# Nanobody substitutions against a DUF3990 protein

The target was a DUF3990 domain-containing protein from Prevotellaceae.

Target sequence: MRKVYHGGTCIVDMPLCHVGRNNLDFGKGFYVTDIREQAIGWATRIVNLGLPQWLNVYELDMEFIQNKAKGIVFKSYDQKWLDFIVDSRNGNKPWLGYDYVEGGVADDRVITTIEDYINGDISMEFALKRLSEHQPNNQICILSQSLIDKCLQYIKSEPLNEFARKEVEHA

Starting nanobody (numbered sequentially, not by an antibody scheme): QLQLVESGGGLVQAGGSLRLSCTASGSIAEAGWFRQGPGKEREFVAFIRWSDGTTYYADSVKGRFTISRDNAKNTLYLQMNSLKSEDTAVYYCAAARNIIFSKAVWGKGTRVTVSS

Backbone model:
């Protein structure tokens, strides 16, 4: 069991993989990270500053997922990761047929490198070199509701700002 | 360490226009404008994502205010048109360097006063 986190604007005590946003790089699913500060950063983004901000905490059976589920795991920003992201952003669905996708996040600096590569402004080798300089991060997109139901145990939600704390006080 | 400096505030008549600027000391992934009126909590005004220019606005300013950016100058703008007395506030820019471990940095604010 490994502790994983979801940062957002709601308590998510019954996560659903098919109600998330479309057009995310790893597909439409439930996104978690094993890096607590990463999830907090996502919840506290500028677009959320006027909303309740919540850190949702879960335990995930990584051994079950790694041994019983069909997944894609990118251990680094490598050529396979870059090809997957480019394919996804071109409107293809490289996650189809998989239960989960795990790997690094394409933040705005990573996005700039990807766009430079797609536009032909830099080579694959140079793009990968720039990507290797990024801070370690991780996300796990769970694409299968049966995996969520079997492997993801809700623990608690922590309020991150006054809007969320007021919800607890008035609930 | 990202630093933000707002400018362009002042006194303006109702129905008038004003343009606020916010210059950043470095690269930005996302940014926004917030405001705090007398005796009120700070409230959201406008947001922009730096990579693709996607914008969001508070309902109270939609159609009157326009957020924009100049990548070459690392500068965020707020064009405020058809100003009303309820727009009187200290306006703050906020920005983050990235979206993964982002912690918003705030400017010191610039005062906008709308007189009737």
């Amino acid at each position: 069991m490994r502790k994983v986190y979801h940062g957002g604007t709601c308590i998510v005590d019954m996560p659903l993989c098919h109600v998330g946003r479309n057009n995310l790089d790893f597909g439409k699913g439930f996104y978690v990270t094993d890096i607590r500060e990463q999830a907090i950063g996502w919840a506290t983004r500028i677009v959320n500053l006027g909303l309740p901000q919540w850190l949702n905490v879960y335990e995930l059976d990584m051994e079950f997922i790694q041994n019983k589920a069909k997944g894609i795991v990118f251990k680094s920003y490598d050529q396979k990761w870059l090809d997957f992201i480019v394919d996804s952003r071109n409107g293809n669905k490289p996650w189809l047929g998989y239960d989960y996708v795990e790997g690094g996040v394409a933040d705005d600096r990573v996005i700039t490198t990807i766009e430079d590569y797609i536009n032909g402004d830099i080579s694959m080798e140079f793009a990968l070199k720039r990507l290797s300089e990024h801070q370690p991060n991780n996300q796990i997109c769970i694409l299968s509701q049966s995996l969520i139901d079997k492997c993801l145990q809700y623990i608690k939600s922590e309020p991150l700002n006054e809007f969320a704390r007021k919800e607890v006080e008035h609930a | 360490q990202l630093q933000l400096v707002e400018s362009g505030g002042g006194l303006v008549q109702a129905g008038g226009s004003l343009r606020l600027s916010c210059t950043a000391s470095g690269s930005i992934a996302e940014a926004g404008w917030f405001r705090q009126g007398p005796g009120k909590e700070r409230e959201f005004v406008a947001f922009i994502r730096w990579s693709d220019g996607t914008t969001y606005y508070a309902d109270s300013v939609k159609g009157r205010f326009t957020i924009s950016r100049d990548n070459a100058k690392n500068t965020l703008y707020l064009q405020m048109n058809s100003l009303k007395s309820e727009d009187t506030a200290v306006y703050y820019c906020a920005a983050a360097r990235n979206i993964i471990f982002s912690k918003a940095v705030w400017g010191k604010g610039t005062r906008v006063t709308v007189s009737s």

All complex structures and binding effects here were computed predictions, not measurements.

## Step 1: N98V+I100T+F101W

All three substitutions fell in the binder's CDR3 loop. N98 had grazed target D107, I100 had rested against target Q38, V105, D107 and N137, and F101 against target I35, E37, Q38, Q135 and N137. With the trio engineered in, the target was predicted to find the nanobody a looser partner.

The variant could not be placed reliably, so the start remained the running best. Threonine may have been too polar or tryptophan too bulky, but the blame could not be assigned to any one substitution.

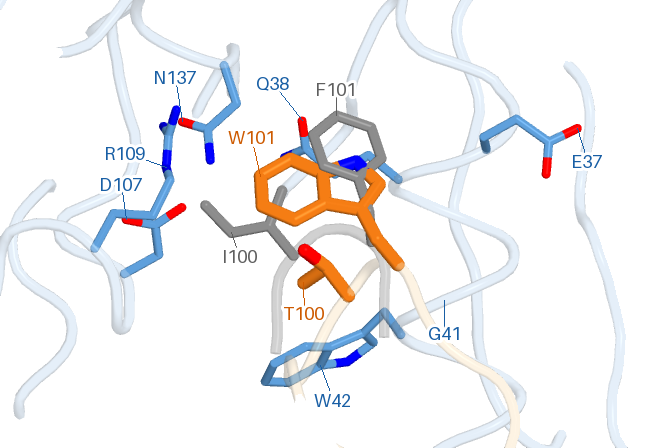
Binder I100T+F101W near target E37, Q38, W42, D107 and N137, with old side chains in gray, new ones in orange and target residues in blue. Each close-up shows one of several predicted models, with close polar atoms joined by dashes; the text goes by what most predictions agree on, which may be fewer bonds.

## Step 2: A31I+F47Y+N98K

Binder A31, at the end of CDR1, had only brushed target I46. Framework residue F47 had leaned on target I46 and V47, while N98 had just reached target D107. The variant's modelled grip on the target was tighter than before, and it became the running best.

I31 still only brushed I46. Y47 kept the ring's contacts and added a hydrogen bond to target R45, and K98 lay loosely beside target D108, R165, V168, E169 and A171. The nanobody also shifted: its R42 and R97 formed salt bridges with target E162 and E167, respectively, and its I99 made a backbone hydrogen bond to target D108. In exchange, binder I100 left target N137 and F101 left target E37. The new polar links plausibly outweighed those losses, though this step could not separate the three substitutions.

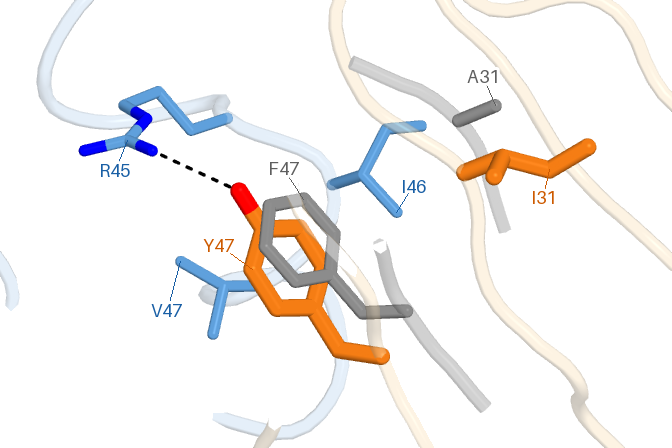
Binder A31I+F47Y beside target R45, I46 and V47.

## Step 3: A95D

Binder A95, at the base of CDR3, had made marginal contact with target I46. The predicted effect of A95D was that binding got much weaker.

No dependable complex emerged, and alanine was kept. A carboxylate is costly to shield from water, so it probably suited a tight spot beside an isoleucine poorly.

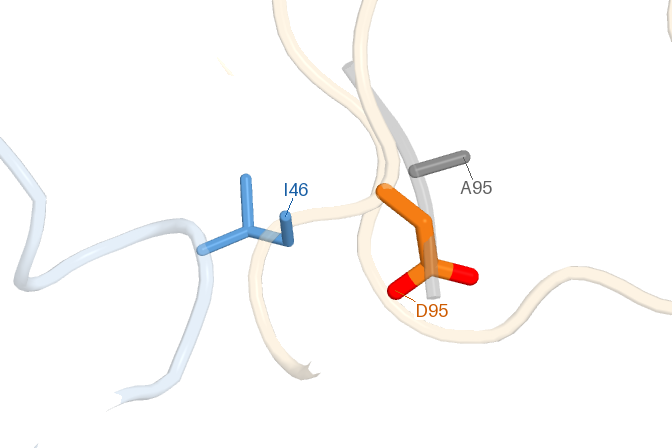
Binder A95D overlaid on the earlier design's pose, next to target I46.

## Step 4: A95I

The same alanine, at the edge of target I46, was next replaced by a branched hydrophobic residue. Once A95I was introduced, the nanobody became a much weaker binder in the prediction.

Its placement was again uncertain, and A95 stayed. Since charged and greasy replacements both fared badly, size seemed the simplest shared explanation: there may have been room for little more than a methyl group.

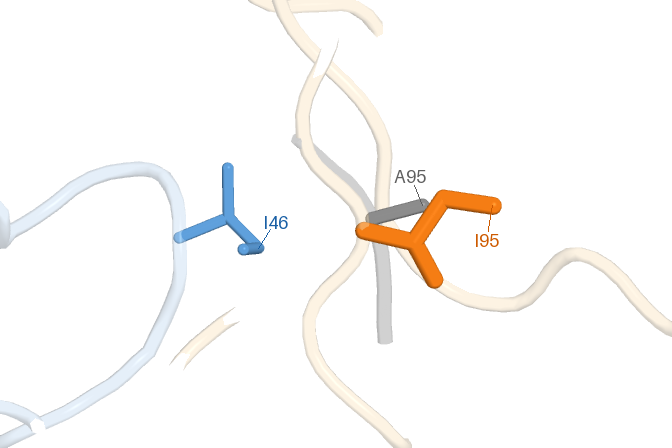
Binder A95I overlaid on the earlier design's pose, next to target I46.

## Step 5: K98L

Binder K98 had lightly touched target D108 and the C-terminal residues R165, V168, E169 and A171. Carrying K98L, the nanobody was expected to be a far weaker binder than the running best.

There was no trustworthy structure to inspect, and lysine was retained. With acidic D108 and E169 nearby, its positive charge may have mattered more than such faint contacts suggested.

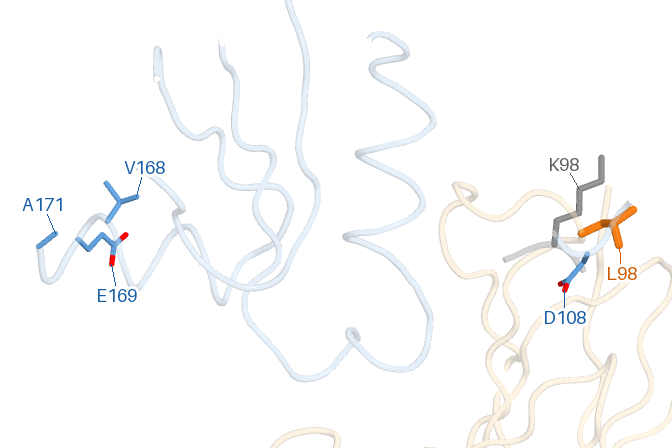
Binder K98L among target D108, V168, E169 and A171.

## Step 6: K103H

Further along CDR3, binder K103 had formed a backbone hydrogen bond with target E167. With K103H engineered in, the target was predicted to find this a far looser partner.

The variant had no convincing binding mode and was dropped. A backbone bond does not itself require lysine, so that contact did not explain the result. Lost charge near E167 or an altered loop shape were both possible.

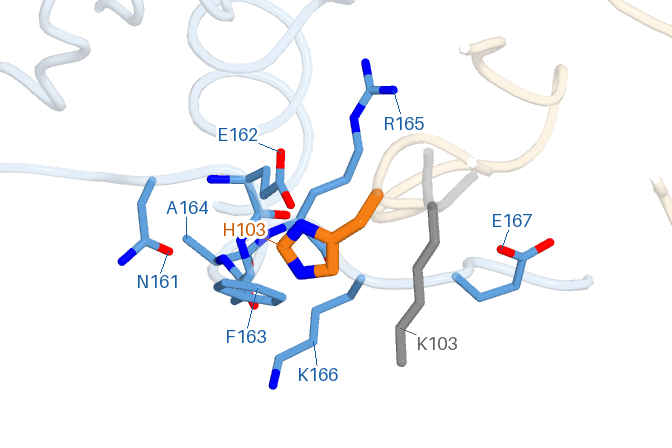
Binder K103H overlaid on the earlier design's pose, along target N161 to E167.

## Step 7: K98N

This substitution restored the starting asparagine where binder K98 had skimmed target D108 and the C-terminal tail. The K98N variant's computed grip was looser than before.

N98 only grazed target D107, and the nanobody shifted. Binder I100 picked up target V105 and D107, and F101 regained target E37, but the R42 and R97 salt bridges and the bond from I99 to target D108 disappeared. Because I31 and Y47 were still present, this isolated K98 as a contributor in step 2. Lysine, which was kept, probably favored an orientation that neither uncharged alternative, asparagine or leucine, supported.

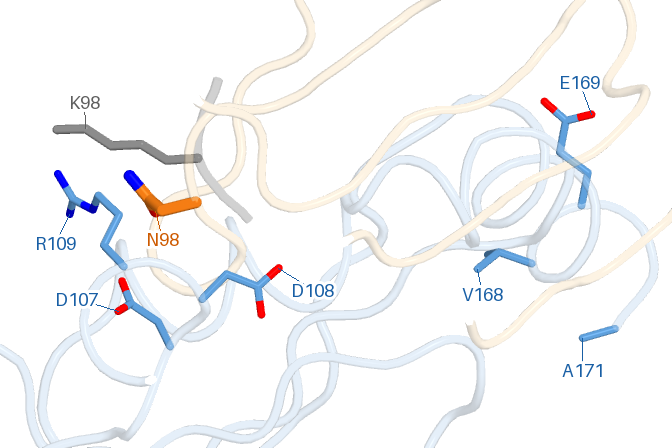
Binder K98N near target D107, D108, V168, E169 and A171.

## Step 8: A94Y

Binder A94, where the framework leads into CDR3, had scarcely reached target I46. The predicted effect of A94Y was that binding got far weaker.

No reliable arrangement was found, and the running best stood. As at neighboring position 95, a large side chain may have crowded the base of the loop.

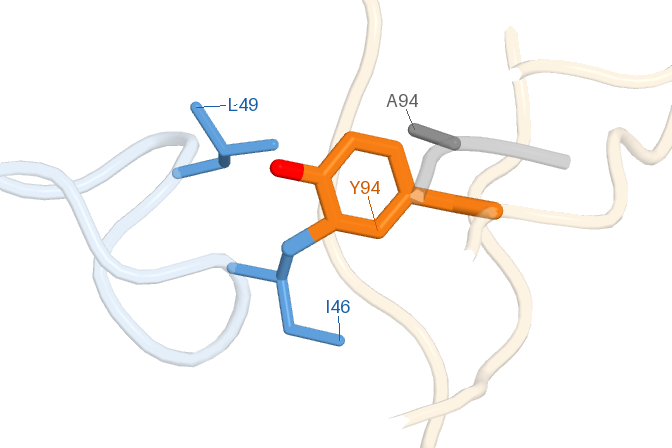
Binder A94Y near target I46 and L49.

## Step 9: I99G

Binder I99, in the middle of CDR3, had pressed against target R45 and D108 and made backbone hydrogen bonds to target D108 and R165. Once I99G was introduced, the modelled nanobody became a much weaker binder.

Its contacts could not be assigned, and isoleucine stayed. Glycine removed the side chain and probably also loosened a backbone that had been bridging two target loops.

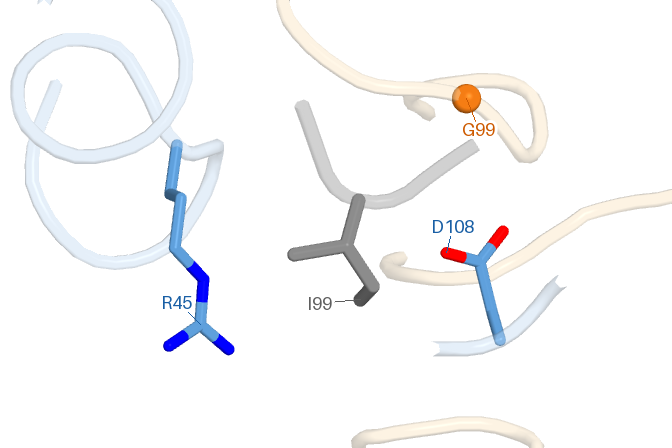
Binder I99G overlaid on the earlier design's pose, with target R45 and D108.

## Step 10: I100F

In the running best, CDR3 residue I100 had sat against target Q38, G41 and W42. Carrying I100F, the nanobody was predicted to be a stronger binder than the running best, and it took over that role.

F100 kept Q38 and W42 while also reaching target V105 and D107. The larger ring seemed to span the gap between helix and loop better than isoleucine had. Elsewhere, binder F101 gained target I35 and E37, and binder R97 gained a salt bridge to target E169. The improvement came even though target R45 lost its salt bridge with binder E30 and its hydrogen bond with Y47.

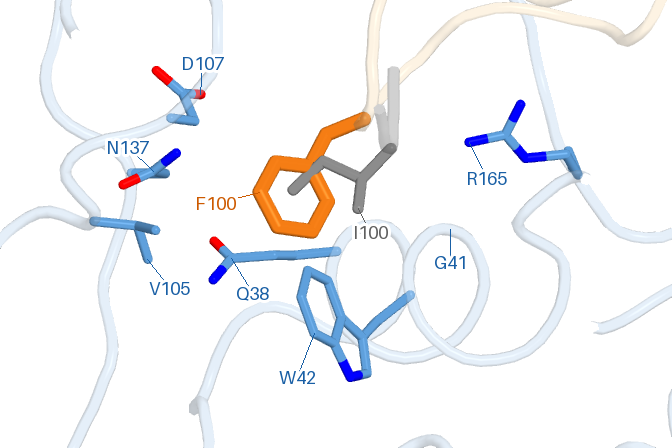
Binder I100F among target Q38, G41, W42, V105 and D107.

## Step 11: Y47F

This substitution removed the hydroxyl from binder Y47, which at that point lay on target I46 and V47 without a hydrogen bond to the target. The Y47F variant's predicted grip was much looser than before.

The complex could not be modelled with confidence, so tyrosine was retained. The contacts did not explain so large a loss, since phenylalanine should have offered similar packing.

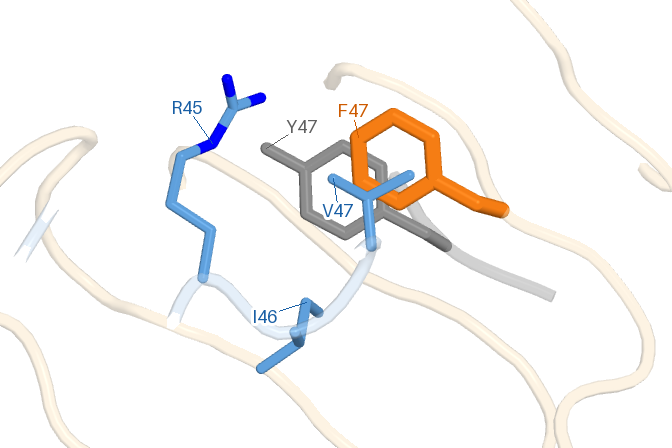
Binder Y47F beside target R45, I46 and V47.

## Step 12: A104I

Binder A104, near the end of CDR3, had made only glancing contact with target I46 and R165. The computed effect of A104I was that binding got stronger, making this variant the running best.

I104 settled against both residues, probably filling space that alanine had left between I46 and the hydrocarbon part of R165. Binder E30 and Y47 recovered their salt bridge and hydrogen bond with target R45, and binder K98 gained a backbone hydrogen bond to R165. A95 had also been an alanine skimming I46, so light contact alone was a poor guide to where isoleucine would fit.

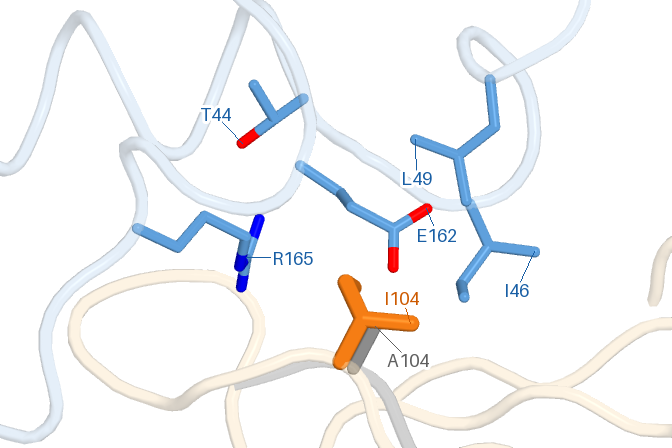
Binder A104I among target T44, I46, L49, E162 and R165.

## Step 13: Y47F with I104 present

Binder Y47 was now hydrogen bonded to target R45 as well as resting on target I46 and V47. Once Y47F was introduced here, the nanobody was predicted to be neither appreciably tighter nor weaker, and the running best kept its tyrosine.

F47 held the ring contacts without the hydrogen bond. Binder K98 moved against target D108, while binder E30 lost its packing with R45 and I46 and its hydrogen bond to the I46 backbone. The hydroxyl was thus dispensable when bonded to R45, yet had mattered in step 11 when it was not. That bond could not account for both results; perhaps I104 made the interface more tolerant.

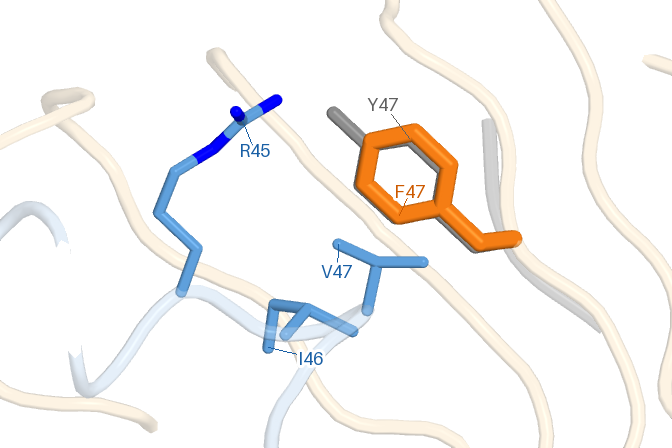
Binder Y47F with target R45, I46 and V47.

## Step 14: I104P

Binder I104 had nestled against target I46 and R165. Carrying I104P, the nanobody was expected to be a much weaker binder than the running best.

No credible placement resulted, and isoleucine stayed. Proline offers less reach, lacks a backbone NH and restricts the chain. Since even small alanine had allowed a defined complex, distortion of CDR3 seemed likelier than lost packing alone.

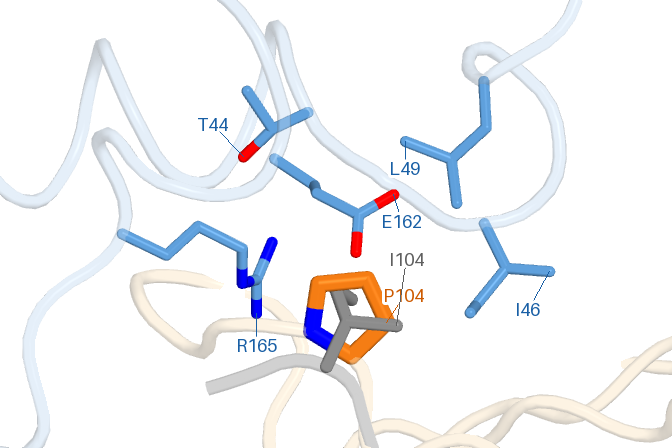
Binder I104P overlaid on the earlier design's pose, near target T44, I46, L49, E162 and R165.

## Step 15: A29N+S51Y+S102L

This set changed one residue in each CDR. Binder A29 had rested on target D108, S51 had brushed target I111 and E115, and S102 had made a backbone hydrogen bond to target R165. With all three engineered in, the target was predicted to find the nanobody a far looser partner.

The binding mode was unresolved, and none of the substitutions was carried forward. Each added bulk, so crowding was plausible, but no variant tested them separately.

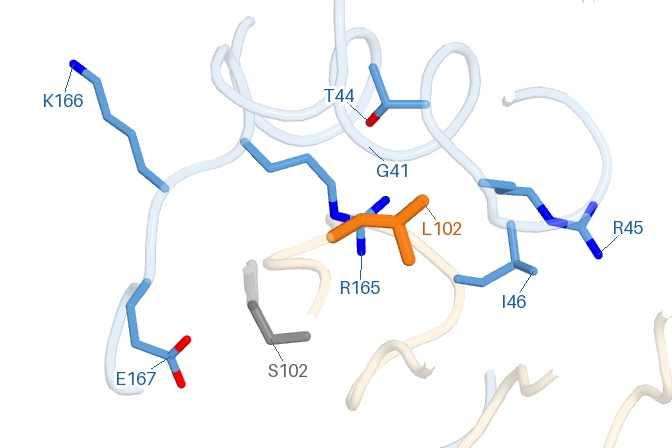
Binder S102L overlaid on the earlier design's pose, near target G41, T44, R45, R165 and E167.

## Step 16: A94Y with F100 and I104 present

Binder A94 still made only slight contact with target I46 in this background. The A94Y variant's modelled grip was far looser than before, and alanine was kept.

As in step 8, the nanobody could not be positioned reliably. The same result in two backgrounds suggested a local shortage of room at the base of CDR3.

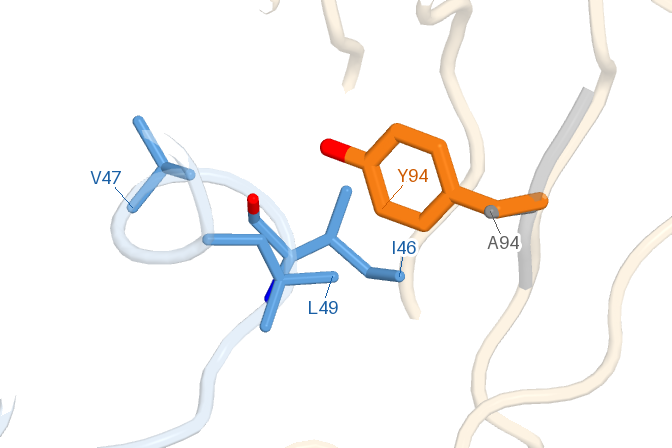
Binder A94Y near target I46, V47 and L49.

## The best design overall

The highest-ranked variant was that of step 12, carrying A31I+F47Y+N98K+I100F+A104I. It was predicted to bind far better than the start, with moderate confidence in the modelled interface.

Final sequence: QLQLVESGGGLVQAGGSLRLSCTASGSIAEIGWFRQGPGKEREFVAYIRWSDGTTYYADSVKGRFTISRDNAKNTLYLQMNSLKSEDTAVYYCAAARKIFFSKIVWGKGTRVTVSS

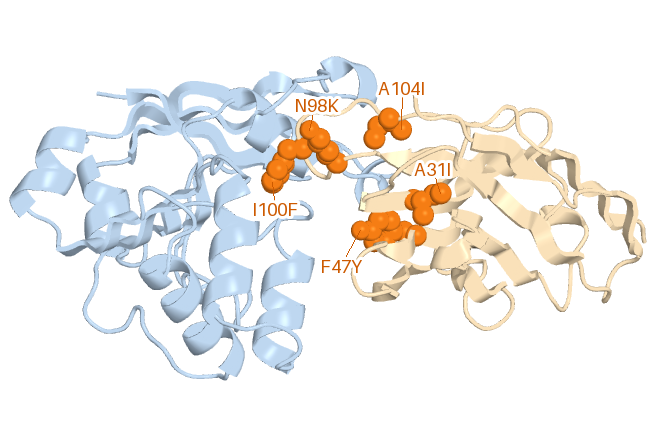
The whole complex, with the target in pale blue, the binder in pale orange and the A31I+F47Y+N98K+I100F+A104I side chains as orange spheres.

## What this target wanted from a binder

The predictions favored a CDR3 with substantial hydrophobic side chains: I99 against target R45 and D108, aromatic F100 between the target's Q38 to W42 helix and V105 to D107 loop, and I104 against target I46 and R165. Binder F101 covered target I35, E37, Q38 and V168, although it was never changed alone.

They also favored lysine at binder positions 98 and 103, near the target's C-terminal tail. Backbone hydrogen bonds tied CDR3 to target R165, E167 and V168, and binder R42 and R97 paired with target E162 and E167. Around target R45 to V47, the model placed acidic binder E30 and an aromatic residue at binder position 47, where tyrosine was the safer choice across backgrounds. The contribution of I31 was never isolated.

The predictions argued against enlarging binder A94 or A95, giving up the lysine at 98 or 103, and placing glycine at 99 or proline at 104. Added bulk was favored at 100 and 104, where it appeared to bridge neighboring parts of the target, while the entry to CDR3 was best left small.